# Fitting a nanobody to a bacterial HIT domain

The site on this bacterial HIT domain-containing protein posed a mixed chemical problem. Leucine, isoleucine and aromatic side chains lay beside loops bearing acidic groups and exposed backbone, so a binder had to cover greasy surface without leaving polar atoms stranded.

Target sequence: MSDCLFCKIAEGEIPSNKVYEDEQMVCFYDIEPQAPVHVLIVPKKHIKSLNELTSDDSELISHIMLKIKDIAAELGLEGGYRTVINTGDDAFQTVKHLHFHILGKRKLTWPPG

Starting nanobody (VHH), of 125 residues: QVQLVESGGGSVQAGGSLRLSCAASGSTEYIGAVGWFRQAPGKEREGVAALNLLTGSEYYANSVKGRFTVSLDNAKNTVYLQMNSLKPEDTALYYCAAIYYGYGAFTKEENYLYWGQGTQVTVSA

In silico complex, binder last:
């Protein structure tokens, strides 16, 4: 809890340049963007990864997923965007707090990985 | 709430080397990246190098790539800029600066919140 970087950002202990915030989630810019727009959506509840979700988290996850399109519109991503959740070391999850990457404002490559 | 102190500047002849240090104190656990910037007389300040403290990713301006290296000493809360093969055009006041996680890209000067006072590097022909 006190060691989690994303918890501290979500709680406001660390100032951030937030795109969006409500009682359940925050959205802020990635420190090393991989696209002209690269933001992170982070639930305020500390969940280590997708693997730690339970049915108790269903409403939270539904809320986040529905907000993605609104955040994308706010960021001008009408041409399209990619949402990524990295889970585990093979996927380069470096912070053990569930977060959603939103990447846009360029033609993204295929295949994704 | 973060204090940065540069050291290691000085005068050197072209082709020489210097190592700059950026010692951080205060709320250092919040720092997401440290960047090195320089300003020559009559010029705008420019980014030189930066280090993402979360991932270890390094950024270098094209003018210094291959000659400068950033590194971190966690035990001393200190980031270094090793400057090799120095040229007269590297003469400038060098600053270190820090950005919190969540503030934006670590390669963009405008995102940096905390700045040191600078240390002078002078490279003679």
């Amino acid at each position: 809890m006190s060691d989690c970087l994303f918890c501290k950002i979500a709680e406001g202990e660390i100032p951030s340049n937030k795109v969006y915030e409500d009682e359940q989630m925050v959205c802020f810019y990635d420190i090393e963007p991989q696209a002209p727009v690269h933001v992170l959506i982070v639930p305020k509840k500390h969940i280590k990864s997708l693997n730690e979700l339970t049915s108790d988290d269903s409403e939270l996850i539904s809320h986040i997923m529905l907000k993605i399109k609104d955040i994308a519109a706010e960021l001008g991503l009408e041409g399209g965007y990619r949402t990524v959740i990295n889970t585990g070391d093979d996927a380069f999850q470096t912070v053990k707090h569930l977060h959603f990457h939103i990447l846009g404002k360029r033609k993204l490559t295929w295949p994704p990985g | 709430q973060v204090q940065l102190v540069e050291s290691g500047g000085g005068s050197v002849q072209a082709g020489g080397s210097l190592r700059l240090s950026c010692a951080a104190s205060g709320s250092t656990e919040y720092i997401g990246a440290v960047g090195w910037f320089r300003q020559a007389p009559g010029k705008e300040r420019e980014g030189v190098a930066a280090l993402n403290l979360l991932t270890g990713s390094e950024y270098y301006a094209n003018s210094v790539k291959g000659r400068f290296t950033v590194s971190l000493d966690n035990a001393k809360n200190t980031v270094y800029l090793q400057m090799n093969s120095l040229k007269p055009e590297d003469t400038a006041l060098y600053y270190c600066a820090a950005i919190y996680y969540g503030y934006g890209a670590f390669t963009k000067e405008e995102n940096y919140l905390y700045w040191g006072q600078g240390t002078q590097v002078t490279v003679s022909a």

Residues are numbered sequentially along each chain, not by an antibody scheme. All structures and binding changes here were predicted by computation, and none was observed experimentally. Each candidate was compared with the parent sequence, meaning the best design up to that point.

## Candidate 1: I99R

With I99R, recognition of the target was predicted to deteriorate sharply. I99, in the binder's CDR3, had only grazed target I31, and the variant could not be placed reliably. A long, charged side chain may have been hard to accommodate beside that hydrophobic residue in this background.

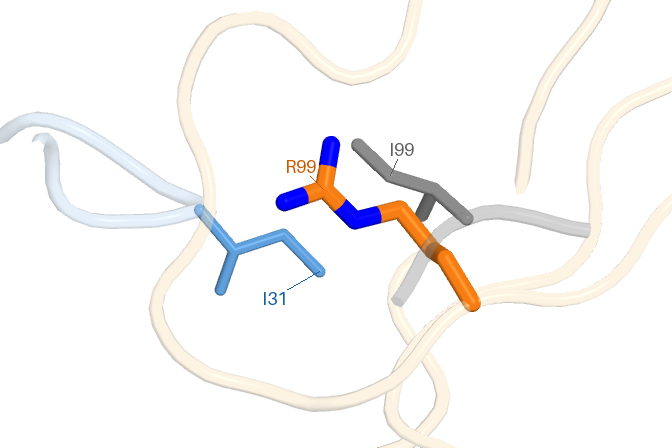
I99R beside target I31, with the old side chain gray, the new one orange and target residues blue. Each close-up shows one of several predicted models, with close polar atoms joined by dashes; the text counts only contacts that most of the models share.

## Candidate 2: G102L

The modelled interaction between the target and the G102L variant suffered badly. G102 in CDR3 had formed a main-chain hydrogen bond with the backbone of target N17, whereas leucine gave no trustworthy complex. Such a close approach probably depended on glycine's small size or backbone freedom.

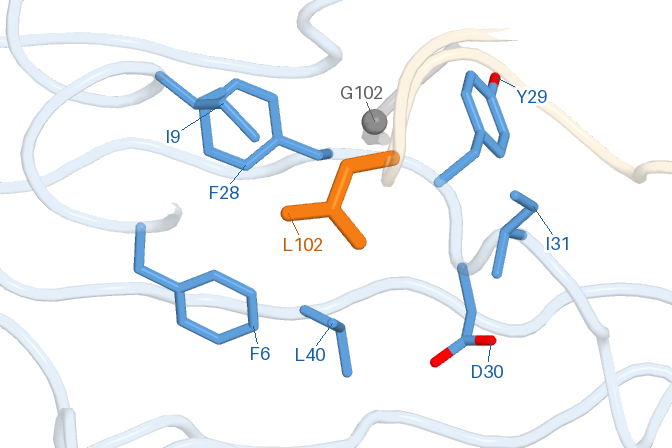
G102L among target residues including F6, I9, F28 and I31.

## Candidate 3: Y101T

Y101T gave a much worse predicted binder. The CDR3 tyrosine had rested against target L5 and I31; threonine touched L5 and I9 but lost I31. Binder L54 also reached L5, yet this apparently did not make up for removing a broad ring from a hydrophobic patch.

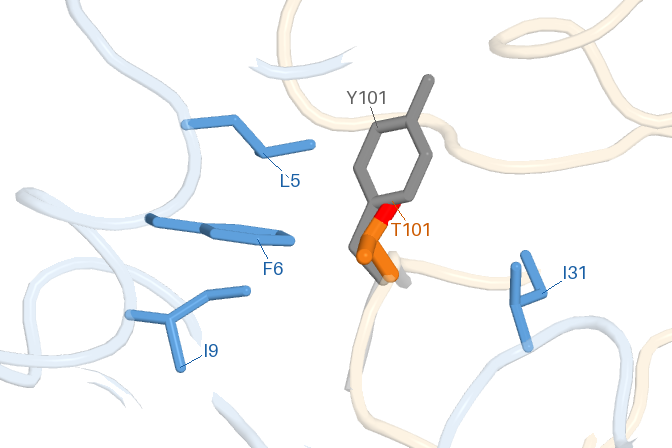
Y101T with target L5, F6, I9 and I31.

## Candidate 4: E29R

According to the structural model, E29R left binding essentially unaffected. The CDR1 glutamate had skimmed target K8, while arginine formed a salt bridge with target D3, and binder Y30 gained contact with L5 and a hydrogen bond to the D3 backbone. Desolvation may have offset these gains, and the mutation was not kept.

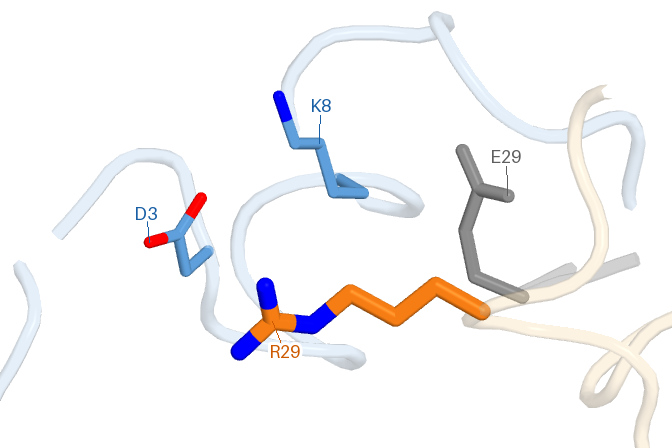
E29R with target D3 and K8.

## Candidate 5: G104N

With G104N, predicted binding weakened. The CDR3 glycine had lain loosely against target Y29, D30 and I31, and asparagine added only a glancing contact with N17. Binder Y103 meanwhile lost its packing against target P15, suggesting that the new side chain had disturbed the loop.

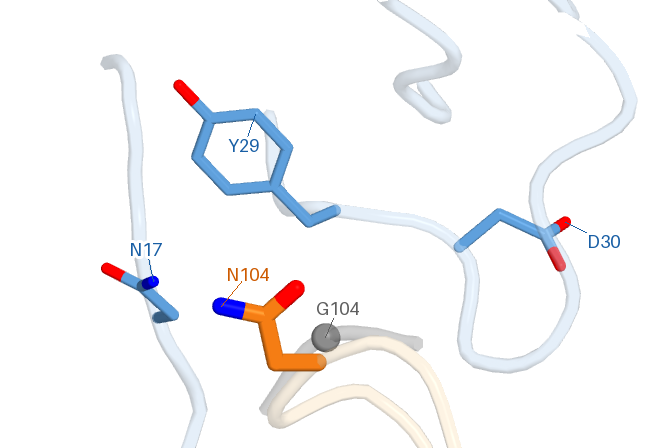
G104N with target N17, Y29 and D30.

## Candidate 6: G32L and N52L

Carrying G32L and N52L, the binder was expected to engage the target far less readily. G32 in CDR1 had brushed target I31, and N52 in CDR2 had hydrogen-bonded to target E32. No dependable binding geometry emerged. Leucine cannot supply that bond, but crowding at position 32 could also have been responsible.

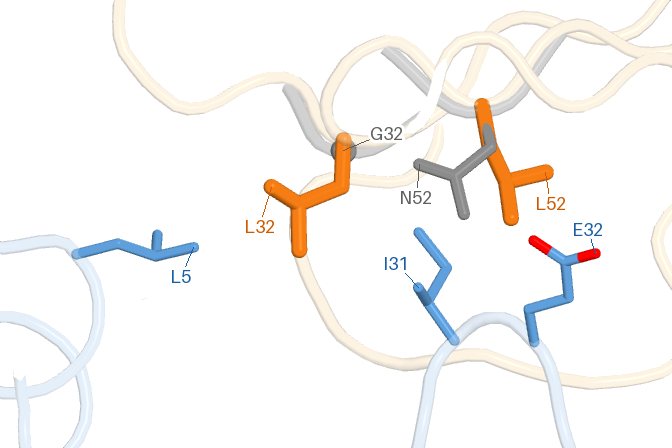
G32L and N52L, laid onto the parent's pose, with target L5, I31 and E32.

## Candidate 7: A105P

When A105P was introduced, computed recognition of the target deteriorated. Both alanine and proline at this CDR3 position lay against target P33, so the contacts did not explain the loss. Proline may have constrained the loop unfavorably.

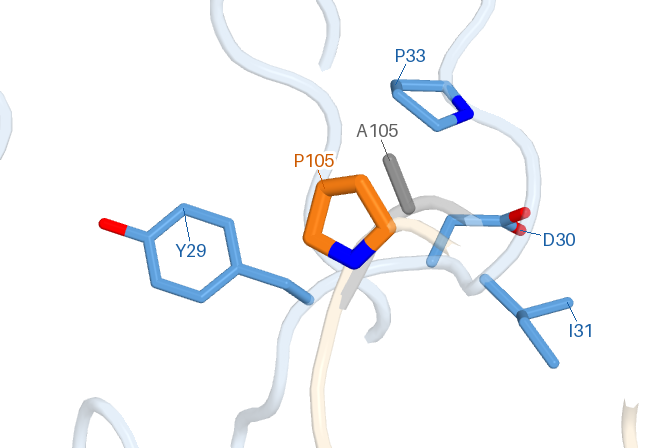
A105P with target Y29, D30, I31 and P33.

## Candidate 8: S57H and F106H

The predicted interaction with the S57H/F106H variant suffered. In CDR2, H57 kept serine's hydrogen bond to target E32 and added packing against it. In CDR3, H106 preserved the backbone bond to target I31 but lost phenylalanine's packing against I31 and E32. That lost hydrophobic cover was a plausible cause, although neither mutation was tested alone.

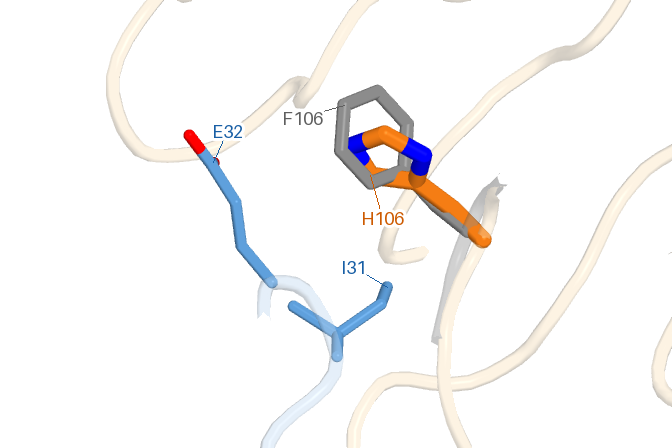
F106H with target I31 and E32.

## Candidate 9: Y101P and A105P

Y101P with A105P made a worse binder in the calculation. Binder P101 retained target L5 but lost I31, and P105 still met target P33. Binder Y30 gained contacts with target D3 and L5. Since A105P had been unfavorable alone, the cost of Y101P was unclear, and the pair was less damaging than Y101T.

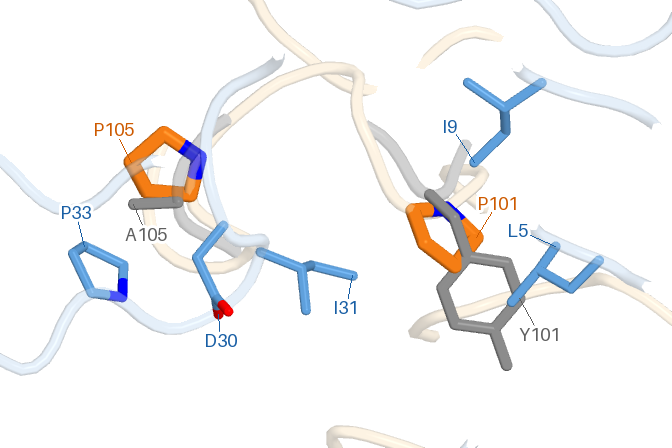
Y101P and A105P with target L5, I9, D30, I31 and P33.

## Candidate 10: Y103M

According to the model, Y103M increased binding to the target. Tyrosine and methionine at this CDR3 position both lay against target P15 and S16, so no new contact accounted for the gain. A slimmer, flexible side chain may have suited the loop better. This variant became the parent sequence.

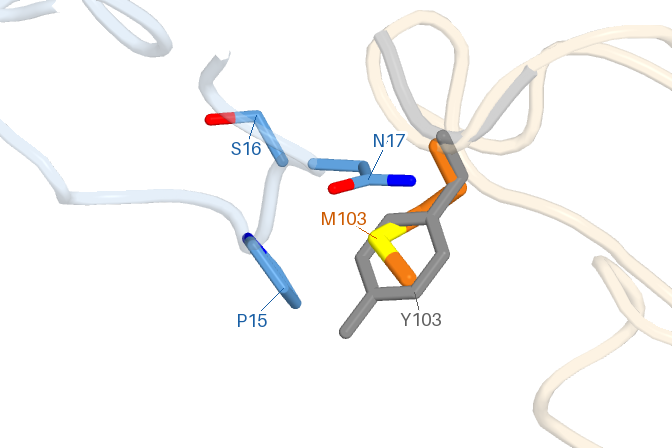
Y103M with target P15, S16 and N17.

## Candidate 11: L54Y

With L54Y, predicted binding held about steady. In the new parent, this CDR2 leucine made only marginal contact with target T94 and V95, whereas tyrosine packed against target L5. The exchange seemed roughly even, and leucine was retained.

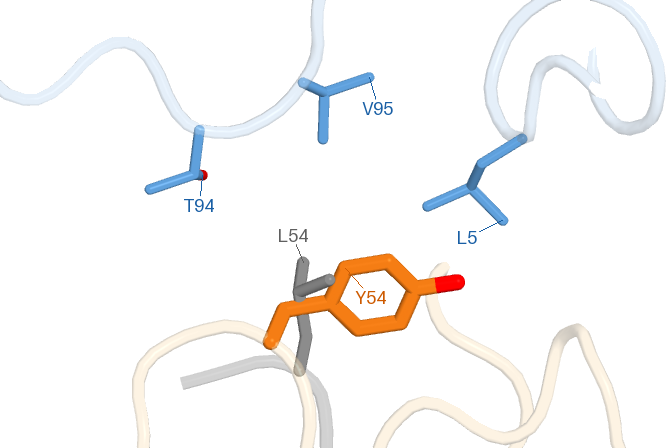
L54Y with target L5, T94 and V95.

## Candidate 12: G102Y

Bearing G102Y, the binder was predicted to engage the target much less readily. The parent's backbone bond from G102 to target N17 gave way to an unreliable model of the complex. As with leucine, the likely problem was a side chain where the loop needed to sit close.

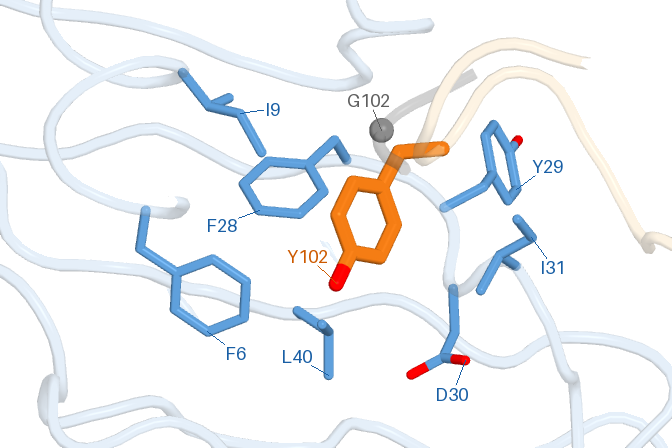
G102Y among target residues including F6, I9, F28 and I31.

## Candidate 13: G102L and A105R

When G102L and A105R were combined, modelled recognition deteriorated severely. The original residues had supplied the bond to target N17 and packing against target P33, and the variant could not be positioned with confidence. G102L had already done this alone, so little could be learned about A105R.

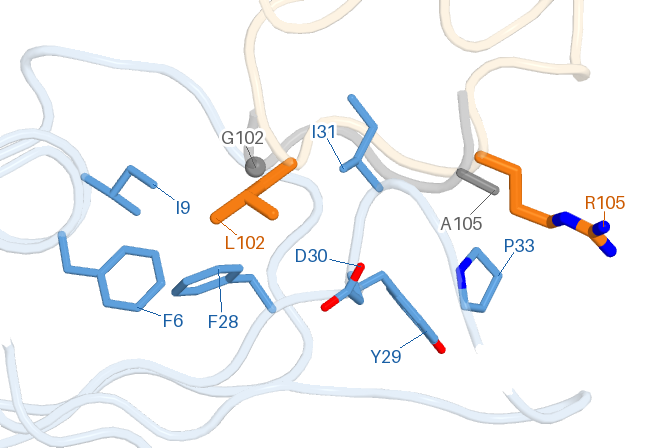
G102L and A105R with target residues including F28, I31 and P33.

## Candidate 14: A33E and L113Y

The computed interaction with the A33E/L113Y variant suffered heavily. A33 in CDR1 had just reached target I31, and L113 in CDR3 had rested on target P15. No credible complex was obtained. Either a carboxylate near hydrophobic I31 or a bulky ring near P15 might have been at fault.

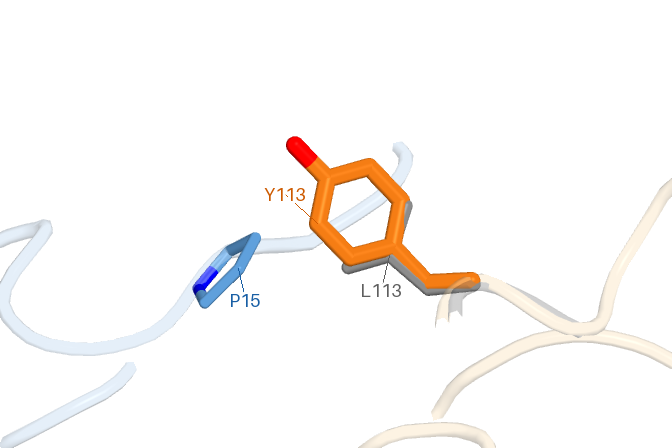
L113Y, laid onto the parent's pose, beside target P15.

## Candidate 15: L113Q

L113Q brought no appreciable change in predicted binding. Glutamine only brushed target P15, where leucine had packed, which suggested that this contact contributed little. The parent sequence was unchanged.

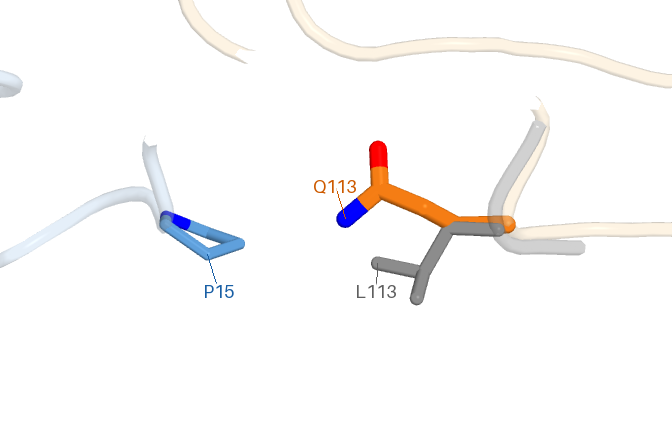
L113Q beside target P15.

## Candidate 16: G102E and F106V

According to the model, G102E with F106V greatly decreased binding. The parent's G102 and F106 had made backbone bonds to target N17 and I31, respectively, with the ring also covering I31 and E32. The variant's placement was uncertain. This fitted the earlier glycine substitutions, though valine's smaller surface could have contributed.

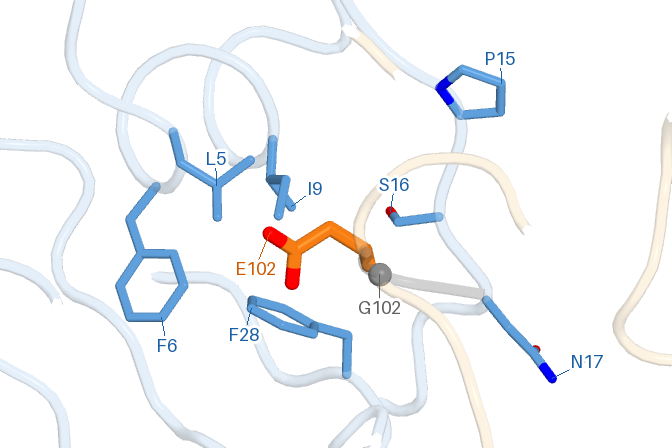
G102E, laid onto the parent's pose, with target residues including P15, S16 and N17.

## Candidate 17: N52F and S57T

With N52F and S57T, predicted binding weakened greatly. Both original CDR2 residues had hydrogen-bonded to target E32. F52 instead packed against I31 and E32, while T57 scarcely reached E32 despite keeping a hydroxyl. The carboxylate was probably left covered without its polar partners, although the mutations could not be judged separately.

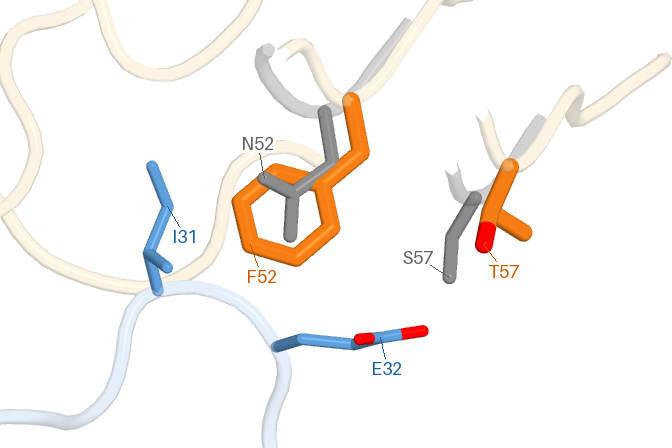
N52F and S57T with target I31 and E32.

## Candidate 18: Y30W and I99R

Given Y30W and I99R, the binder was expected to engage the target more readily. In CDR1, tryptophan kept tyrosine's contacts with target L5, K8 and I14 and extended to D3 and C4. R99 packed against target I31, which isoleucine had only grazed, while binder M103 lost its packing against S16.

The broader indole was an appealing explanation, but Y30W was never tested alone. I99R had been very unfavorable in the starting sequence, so its effect appeared to depend on context. Both mutations joined Y103M in the parent sequence.

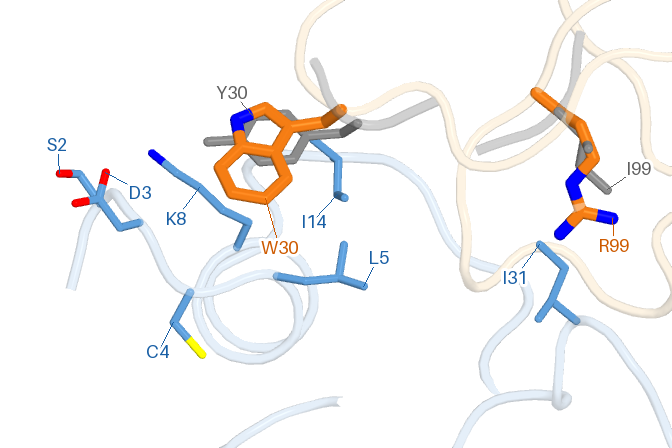
Y30W and I99R with target residues including D3, C4, L5, K8, I14 and I31.

## Candidate 19: W30Y and M103F

When W30Y and M103F were made, predicted recognition deteriorated sharply. Binder W30 had spread over the target's N-terminal region, while M103 lightly touched target P15, S16, N17 and Y29. The variant had no convincing bound arrangement. Like candidate 1, it combined R99 with Y30 and an aromatic residue at 103, so R99 may have needed W30, M103 or both.

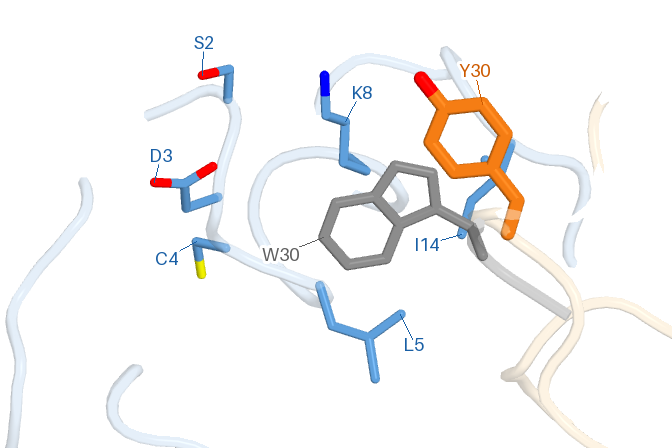
W30Y, laid onto the parent's pose, with target residues including D3, C4, L5, K8 and I14.

## The final design and what the target favored

Candidate 18, carrying Y30W, I99R and Y103M, was the best overall. It was predicted to bind far better than the starting nanobody, with moderate confidence in its interface.

Final sequence: QVQLVESGGGSVQAGGSLRLSCAASGSTEWIGAVGWFRQAPGKEREGVAALNLLTGSEYYANSVKGRFTVSLDNAKNTVYLQMNSLKPEDTALYYCAARYYGMGAFTKEENYLYWGQGTQVTVSA

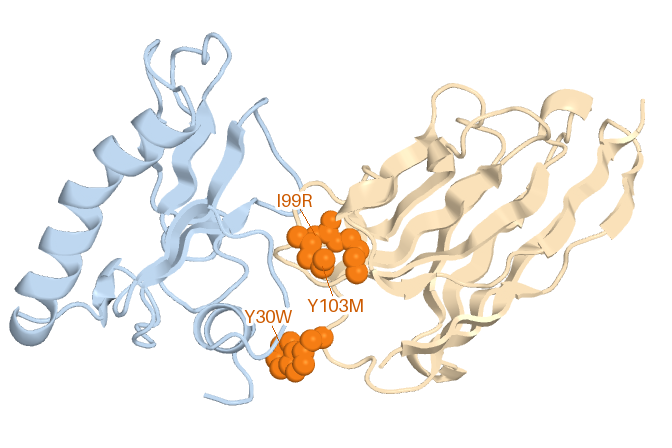
The final complex, with the target pale blue, the binder pale orange and side chains that differ from the start as orange spheres.

The predictions favored broad aromatic cover of the target's hydrophobic surface. In the final model, binder W30 lay across target D3, C4, L5, K8 and I14, and Y101 met L5, F6, I9, F28 and I31. Binder F106 covered target I31 and E32, while Y100, never varied, rested on I14 and P15.

They also favored retaining the polar anchors: binder N52 and S57 as hydrogen-bond donors to target E32, and the backbones of G102 and F106 paired with target N17 and I31. Within CDR3, glycine was preferred at 102 and 104, alanine at 105, and methionine over tyrosine at 103. Arginine at 99 was supported only alongside W30 and M103.

The models argued against side chains at binder position 102, proline at 105, threonine at 101, and combinations that removed hydrogen bonds to target E32 or the phenylalanine at 106. The single mutations at 29, 54 and 113 made little predicted difference, even when one added a salt bridge.